# Tuning a minibinder against a ChrR-like cupin domain-containing protein

Target sequence: MKTEREFFSSSAMPWRAGPQPGTSEKILSRNELDPEILTRLVRWEPGLDTSPSGLIRHEWVEEVYLLEGSLHDLTLDETFSAGHFAARPPSMPHGPYRTSEGCVMLEIRYRP

Starting binder, 87 residues: QKRRSADANRFGRLQFQKLVNKMQAAANAGGGGFDEEYFQNEAEDIFEIMARQGVDPELIKDLKKEFADALKDIVKELRERRRKASQ

The two are predicted to dock like this:
């Protein structure tokens, strides 16, 4: 289970390097017994393109809410902006993506 | 008490193996998928979690050394690949 934590300011947290070059993150919540299961803010720098990584899959359920900017899905050939939401069951292929202006997303992970 | 410590140490070794596997996979992916700063920060977070979960401090110390050595080897290997690619 993700650790208990009442309201706190995420804006006071520093951005740290994310797992992909050109990304930054703030880990808001984490299951310390299963540390891959987290909730984070993630920021993609303008011009980031994940085409070299190809399709992405995870073994967790992933939900993503776009907070700022936009994200172009290269498989769907469609651009999504703030307010868009994705729900990805385990092993769902998604991406690759690119972003012209950059974006910020809320990402929530859990197990089925 | 010794049973609790053994369970915590098993958890710690499992998390360490997952971290190293993820790091190696990122190094192998090509496509610019390796960020040294990320893995240093992630490792620090994982070691702090280990301490809170009761992993032996001496085991954590040993795993920190293993991590540092593994990271140095990967960074050296990646630099070698770039040097050869620029010939």
């Amino acid at each position: 289970m993700k650790t208990e934590r009442e309201f706190f300011s995420s804006s006071a947290m520093p951005w740290r390097a994310g797992p992909q070059p050109g990304t930054s993150e703030k880990i808001l919540s984490r299951n310390e017994l299963d540390p891959e299961i987290l909730t984070r803010l993630v920021r993609w720098e303008p011009g980031l393109d994940t085409s070299p990584s190809g399709l992405i899959r995870h073994e967790w359920v992933e939900e993503v809410y776009l907070l700022e900017g936009s994200l172009h899905d290269l498989t769907l050939d469609e651009t999504f902006s703030a307010g868009h939401f994705a729900a990805r069951p385990p092993s769902m292929p998604h991406g690759p993506y690119r972003t012209s202006e950059g974006c910020v997303m809320l990402e929530i992970r859990y197990r089925p | 008490q010794k049973r609790r410590s053994a369970d915590a140490n098993r958890f710690g070794r499992l998390q360490f193996q997952k971290l190293v596997n993820k790091m190696q996979a990122a190094a192998n992916a090509g496509g610019g998928g390796f960020d040294e700063e990320y893995f240093q920060n992630e490792a620090e977070d994982i070691f702090e979690i280990m301490a809170r979960q009761g992993v032996d401090p001496e085991l954590i110390k040993d795993l920190k050394k293993e991590f540092a050595d593994a990271l140095k080897d990967i960074v050296k290997e990646l630099r070698e690949r770039r040097r050869k690619a620029s010939q």

The site is mostly loop. One target stretch runs from Arg16 through Ala17, Gly18, Pro19 and Gln20 to Pro21, and another from Glu32 through Leu33 and Asp34 to Pro35. Strand residues Glu25 and Arg30 and helical residues Pro52 and Ser53 lie nearby. The binder faces this surface with two helices and their connecting loop.

All structures and outcomes here are computed, and none is a laboratory measurement. Each round makes substitutions in the reference, meaning the best binder so far, and is judged against it.

## The connecting loop and its flanking helices

Round 1 makes Asp35→Asn in the binder's loop, where the aspartate only grazes target Ala17, Gly18 and Pro21. The substitution is predicted to be advantageous and joins the reference. Asn35 hydrogen bonds to the backbone of target Gly18 and rests against Pro21. An amide can donate a hydrogen bond where a carboxylate cannot, which probably suits this uncharged stretch.

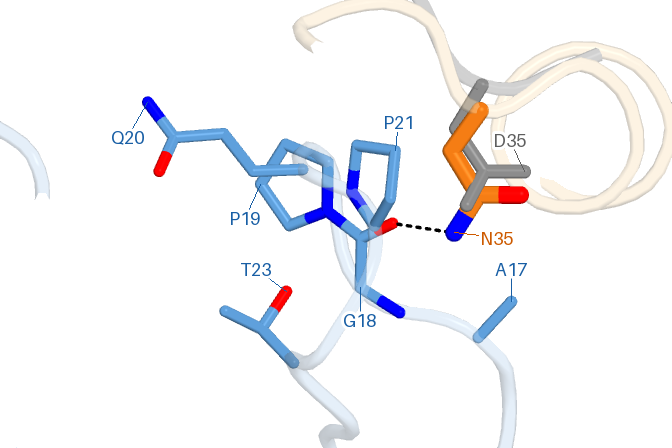
Asp35→Asn near target Gly18 and Pro21, with the old side chain gray, the new one orange and target residues blue. These views use one predicted model apiece and draw its polar contacts as dashes; a bond that most other predictions lack is treated as absent in the text.

Round 2 tries Glu37→Gln on helix 2, where the glutamate lies against target Ala17. The predicted effect is neutral, so Glu37 stays. Glutamine keeps the same contact, suggesting that the charge matters little here.

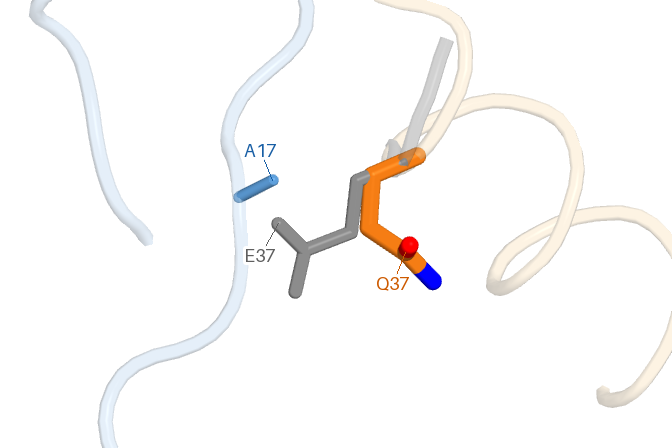
Glu37→Gln beside target Ala17.

Round 3 combines Lys18→Asp, Asp45→Tyr, Ile46→Glu and Arg52→Tyr. Binder Lys18 pairs with target Glu36 while sitting near target Arg111. Asp45 and Arg52 form salt bridges to target Arg16 and Glu32, respectively, and Ile46 covers target Pro35. The set is predicted to be severely damaging, and the model cannot place the binder reliably. Removing ion pairs while putting a charge on a nonpolar patch is a plausible cause, though no single substitution can be blamed.

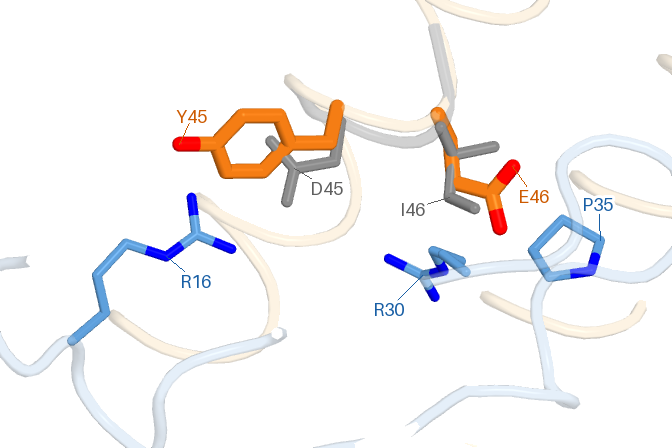
Asp45→Tyr and Ile46→Glu laid onto the reference pose, with target Arg16, Arg30 and Pro35.

Round 4 makes Lys22→Arg on helix 1, at a position with no lasting target contact. The calculation shows no real preference, and lysine remains. The arginine comes near the like charge of target Arg30, apparently at little cost.

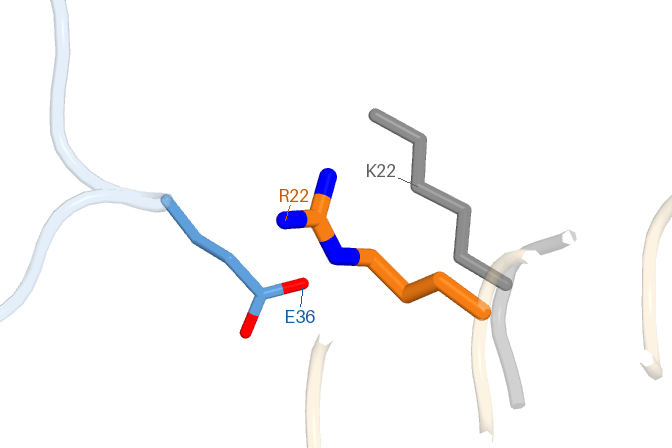
Lys22→Arg with target Glu36.

Round 5 brings together Asn35→Arg, Glu37→Gln, Glu42→Pro and Arg52→Lys. The old residues supply, in order, the hydrogen bond to target Gly18, packing on Ala17, and salt bridges to Arg30 and Glu32. This variant is strongly disfavored by the calculation, which finds no trustworthy binding arrangement. Gln37 is tolerated alone, so suspicion falls on the others. Proline could disrupt helix 2, and arginine may not fit where Asn35 sits.

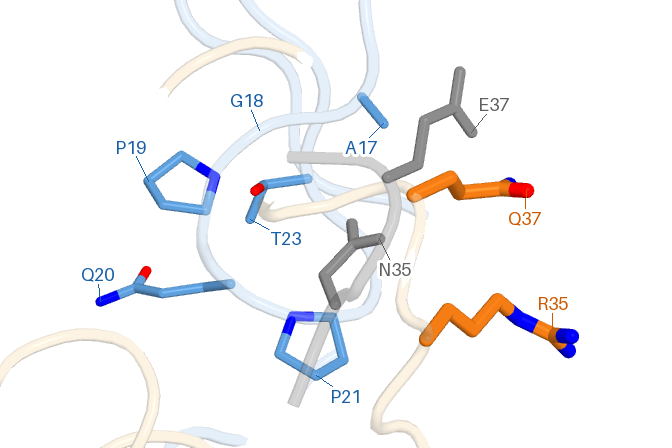
Asn35→Arg and Glu37→Gln along target residues Ala17 to Pro21.

## Contacts around the target's two loops

Round 6 tests Phe11→Trp, Gly32→Arg, Phe34→Arg and Glu42→Gln. Binder Phe11 leans on target Leu33, Gly32 and Phe34 brush target Pro21, and Glu42 pairs with target Arg30. The combination is expected to reduce affinity and is dropped.

Trp11 adds a hydrogen bond to the target's Leu33 backbone, Gln42 hydrogen bonds to target Glu25 and Arg30, and both arginines merely skim Pro21. Binder Lys22 and Asp45 gain salt bridges to target Glu36 and Arg30. However, binder Gln15 comes off target Pro35 and Asn35 off target Pro21, so lost packing may outweigh the polar gains.

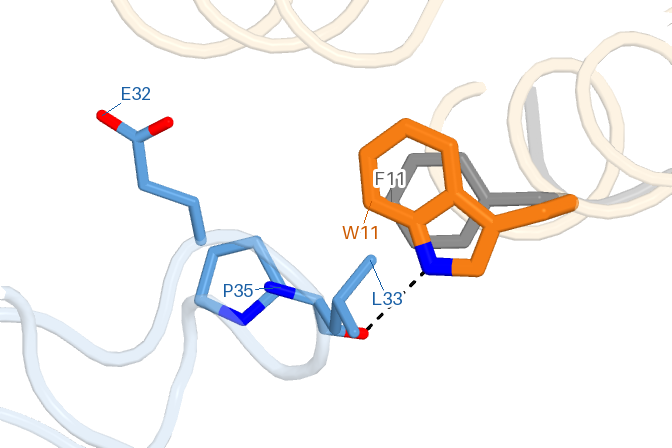
Phe11→Trp near target Glu32, Leu33 and Pro35.

Round 7 is Phe34→Pro alone, replacing a ring that hardly reaches target Pro21. It is predicted to be tolerated, without displacing the reference. Proline makes no persistent contact, so that light touch seems dispensable in this loop.

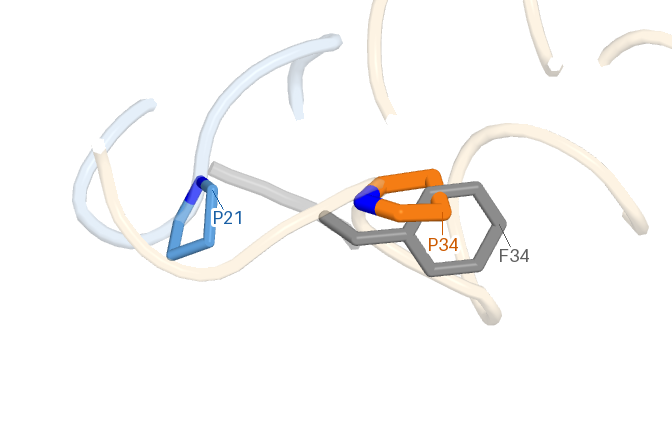
Phe34→Pro near target Pro21.

Round 8 makes Gln15→Leu, Ala29→Leu, Gly32→Asp and Gln53→Asn. Beforehand, Gln15 rests on target Pro35, Ala29 has no regular partner, Gly32 grazes target Pro21, and Gln53 lies against target Leu33. The variant performs about like the reference in silico and is not kept.

Leu15 holds the contact with target Pro35, while Leu29 and Asp32 just reach target Ser53 and Pro21. Binder Asn53 hydrogen bonds to target Glu32, and the extra Lys22 and Asp45 salt bridges appear again. These shifts may be individually minor or may cancel.

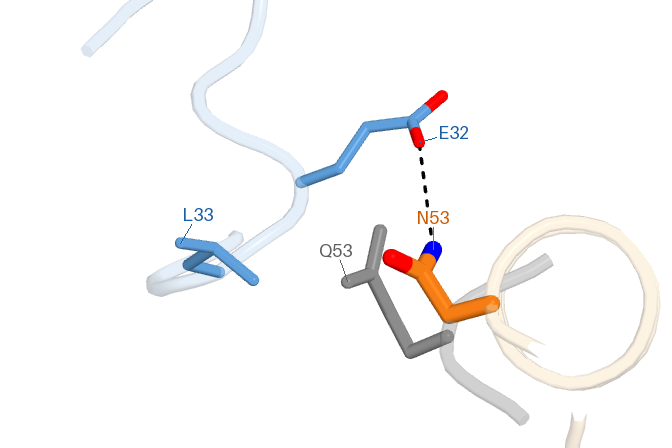
Gln53→Asn beside target Glu32 and Leu33.

Round 9 combines Gly33→Phe, Tyr38→Trp, Asp45→Tyr and Arg52→Thr. Binder Gly33 is at the fringe of target Pro19 and Pro21, Tyr38 covers target Ala17 through Pro19, and Asp45 and Arg52 pair with target Arg16 and Glu32. The prediction is deleterious.

Phe33 reaches target Pro52 and Ser53. Trp38 keeps target Gly18 and Pro19 and hydrogen bonds to Glu25, but leaves Ala17. Tyr45 lies on target Arg30, Thr52 has no partner, and binder Ile49 slips off target Pro35. The new packing apparently fails to make up for the lost salt bridges and nonpolar contacts.

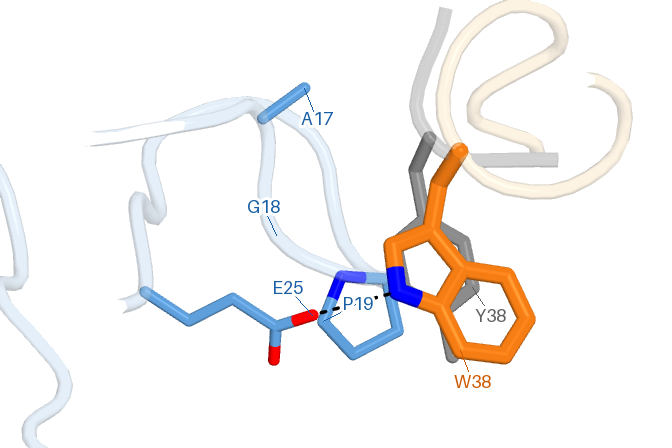
Tyr38→Trp with target Ala17, Gly18, Pro19 and Glu25.

Round 10 revisits the binder's glancing contact with target Pro21 through Phe34→Tyr. Predicted affinity is essentially unchanged, and phenylalanine stays. Tyrosine touches just as lightly, and its hydroxyl finds no evident use.

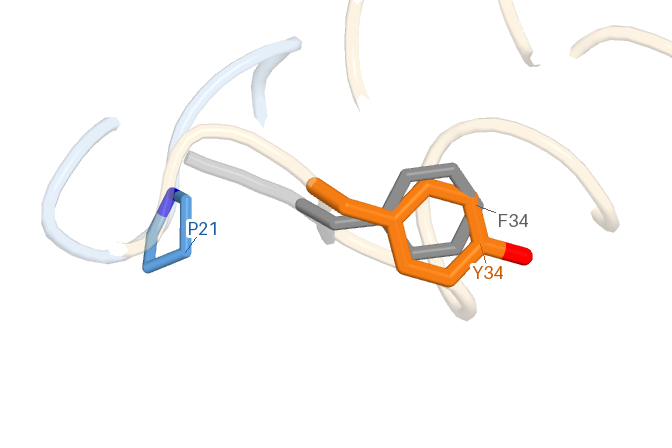
Phe34→Tyr near target Pro21.

## Helix 2 and the edges of the site

Round 11 makes Glu42→Thr, replacing the salt-bridge partner of target Arg30. The calculation treats it as neutral, so the reference stands. Thr42 does not engage the target, but binder Asp45 picks up Arg30. The neighboring acid probably covers for the missing one.

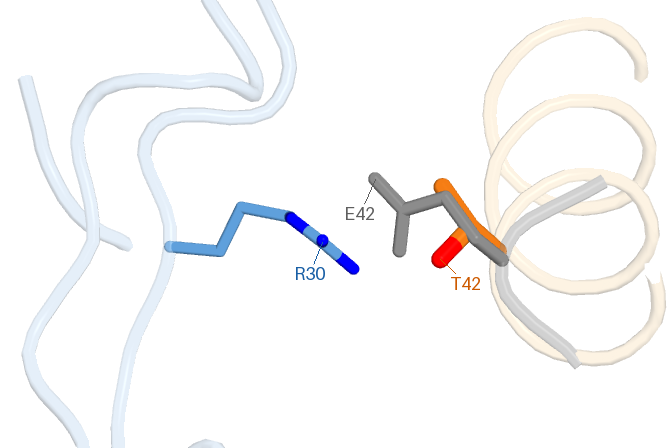
Glu42→Thr with target Arg30.

Round 12 tries Gly33→Val, Phe34→Leu, Glu37→Phe and Gln53→Val. The two loop residues sit at the margin of target Pro21, with Gly33 also near Pro19, while Glu37 and Gln53 rest on target Ala17 and Leu33. The result underperforms in silico. Val33 gains packing on target Pro21, but Leu34 loses touch, and Phe37 and Val53 barely reach their partners. Greasier side chains seem no help if they fit less closely.

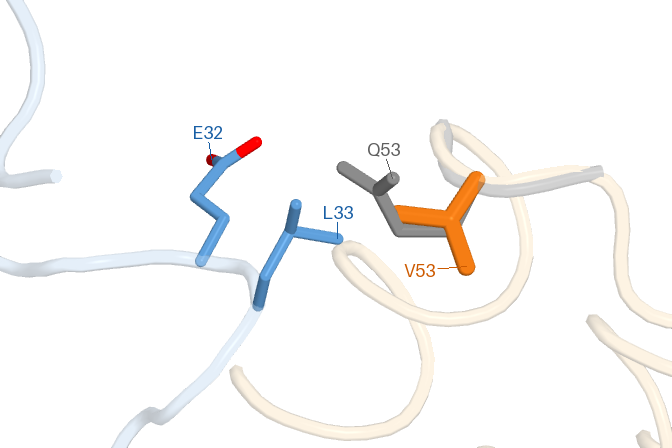
Gln53→Val near target Glu32 and Leu33.

Round 13 makes Phe11→Ile, Gly33→Leu, Phe34→Thr and Arg52→Tyr. Phe11 packs against target Leu33, the loop pair skims the target's Pro19 to Pro21 stretch, and Arg52 bridges to target Glu32. A large reduction in affinity is expected.

Ile11 only brushes target Leu33, and binder Leu33 and Tyr52 make no stable contact. Binder Asn35 and Ile46 lose their packing on target Pro21 and Pro35, and Glu42 ends up near the like charge of target Glu25. Thr34 settles on target Pro21 and Asp45 gains target Arg30, but the grip appears to loosen at both target loops.

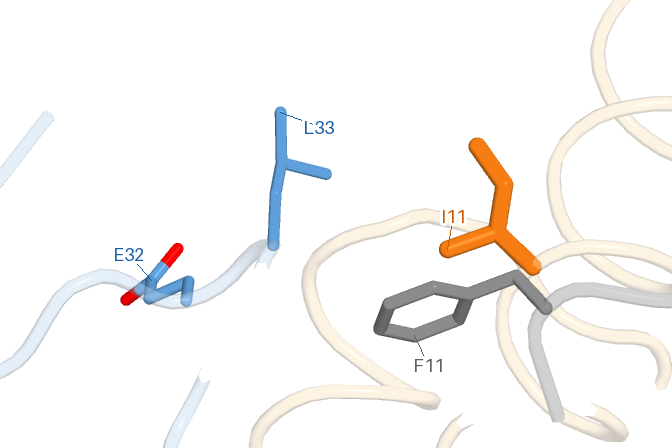
Phe11→Ile near target Glu32 and Leu33.

## Helix 1 and the adjoining loop

Round 14 combines Phe11→His, Gln15→Leu, Ala29→Leu and Gly33→Met. Phe11 and Gln15 lie on target Leu33 and Pro35, Ala29 is free, and Gly33 grazes target Pro19 and Pro21. The set is predicted to be beneficial, and all four substitutions enter the reference alongside Asn35.

His11 keeps the packing on target Leu33 and hydrogen bonds to its backbone. Leu15 rests on target Pro35, Leu29 brushes target Pro52 and Ser53, and Met33 packs against target Gln20 and Pro52. Binder Asp45 adds target Arg30, while Gln53 trades target Leu33 for a hydrogen bond to the Glu32 backbone.

Both leucines appear in the neutral round 8, which hints that His11 or Met33 matters more, but neither is tested alone. Trp11 makes a similar backbone bond in a disfavored variant, so that bond is no guarantee.

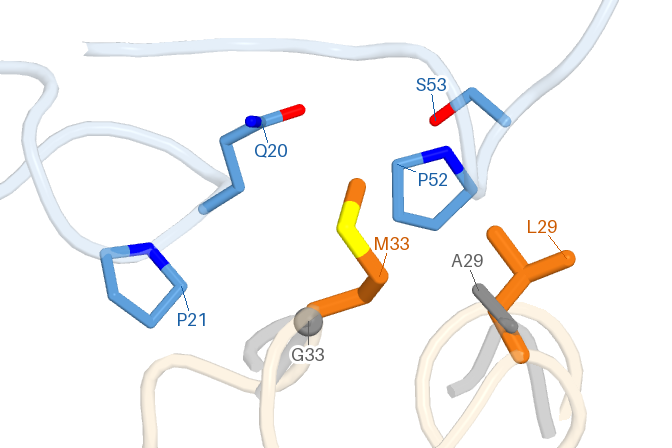
Gly33→Met and Ala29→Leu with target Gln20, Pro21, Pro52 and Ser53.

Round 15 makes Phe34→Leu next to the binder's Met33, where the ring still scarcely touches target Pro21. The calculation disfavors it. Leu34 has no steady partner, Met33 loses target Gln20 and Pro52, and Asn35 loses the packing it has in the reference on target Gln20. Since proline also gives up the direct contact and is tolerated in the earlier loop, the likelier explanation is that Phe34 helps position its neighbors once Met33 is present.

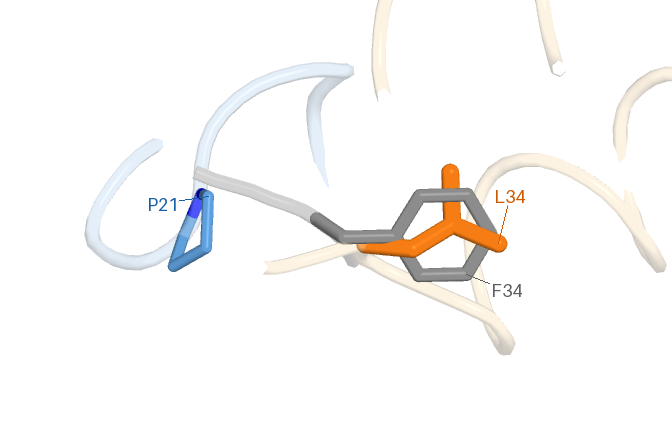
Phe34→Leu near target Pro21.

Round 16 repeats Lys22→Arg on the current reference, where the lysine still lacks a regular partner. Again the predicted effect is neutral, and lysine is retained. Arg22 packs and forms a salt bridge with target Glu36 but also approaches target Arg30, so attraction and repulsion may offset each other.

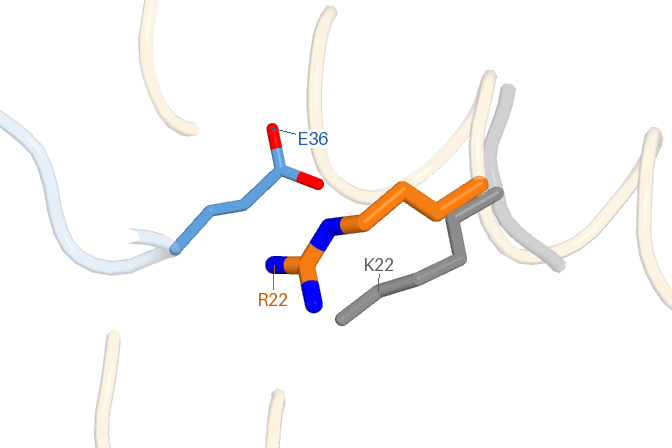
Lys22→Arg beside target Glu36.

## Along both helices

Round 17 tests Leu15→Met, Lys18→Glu, Asn41→Ser and Ile46→Glu. Leu15 and Ile46 both pack on target Pro35, Lys18 just reaches target Asp34, and Asn41 skims target Arg16 and Ala17. Together they are predicted to be highly deleterious.

Met15 and Glu46 keep only faint contact with target Pro35, Glu18 has none with the target, and Ser41 grazes Arg16. Binder Glu42 gains a salt bridge to target Arg16 but nears target Glu25. Uncovering the proline is a likely cause. As in round 3, though, acids arrive at binder positions 18 and 46 together, so their effects cannot be separated.

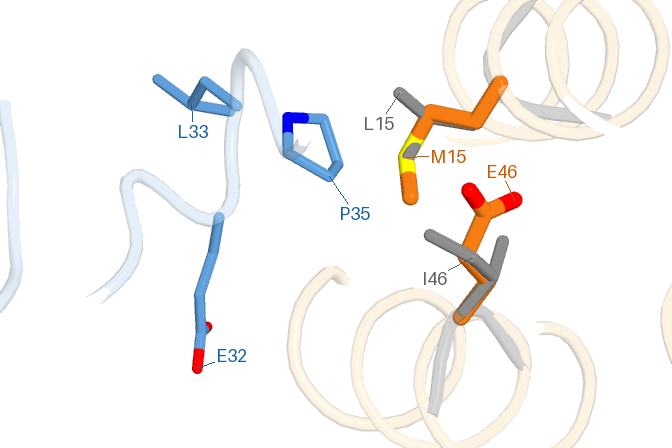
Leu15→Met and Ile46→Glu with target Glu32, Leu33 and Pro35.

Round 18 makes Ser5→Leu early in helix 1, where the serine does not engage the target. The substitution is tolerated in silico but not adopted. Leucine makes no contact either, as fits a position outside the interface.

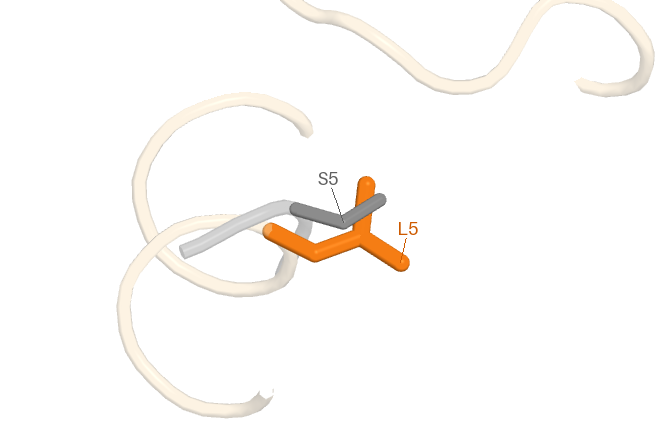
Ser5→Leu, with no target residue close enough to draw.

Round 19 reverses a charge with Glu42→Lys, at the binder's salt bridge to target Arg30. This is expected to reduce affinity, and Glu42 stays. Lys42 pairs with target Glu36 and binder Asn41 gains packing on target Arg16, but the lysine sits close to Arg30. Because threonine is tolerated here, repulsion probably explains more than the missing salt bridge does.

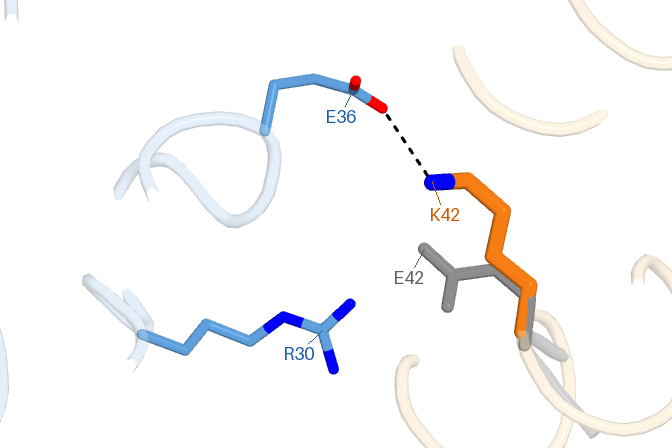
Glu42→Lys with target Arg30 and Glu36.

## The whole interface

The best design overall comes from round 14 and carries Phe11→His, Gln15→Leu, Ala29→Leu, Gly33→Met and Asp35→Asn. It outperforms the start in silico, and its interface is modelled with confidence.

Final binder sequence: QKRRSADANRHGRLLFQKLVNKMQAAANLGGGMFNEEYFQNEAEDIFEIMARQGVDPELIKDLKKEFADALKDIVKELRERRRKASQ

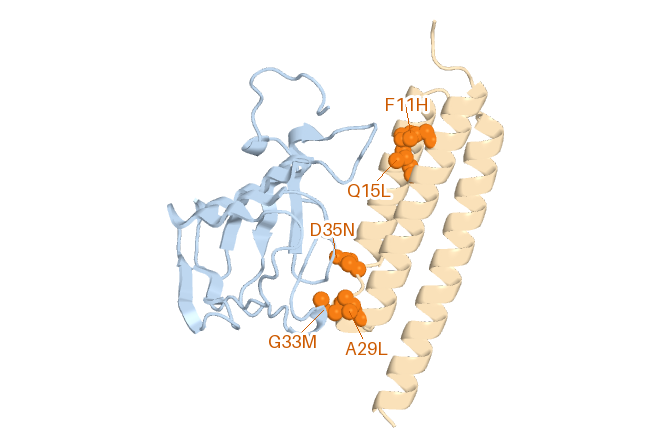
The final complex, with the target pale blue, the binder pale orange and the side chains that differ from the start as orange spheres.

Along the target's Ala17 to Pro21 loop, the predictions favor close packing and a neutral hydrogen-bond donor. Binder Asn35 has the clearest support, since it helps as a single substitution. Tyr38 covers target Ala17 through Pro19, and either glutamate or glutamine serves at binder position 37. Flexible, nonpolar Met33 reaches target Gln20 and Pro52, apparently supported by Phe34.

At the other target loop, the favored design has His11 packing and hydrogen bonding at target Leu33, with nonpolar Leu15 and Ile46 over target Pro35. Binder Ile49, Arg52 and Gln53 meet target Glu32 through packing, a salt bridge and a backbone hydrogen bond. Between the loops, acidic Asp45 and Glu42 face target Arg16 and Arg30, although Glu42 can give way to threonine.

The predictions argue against lysine at binder position 42 and against leucine at 34 beside Met33. They also disfavor every variant that replaces Asp45 or Arg52, puts acids at 18 and 46, or puts proline in helix 2, though that evidence comes only from combined substitutions.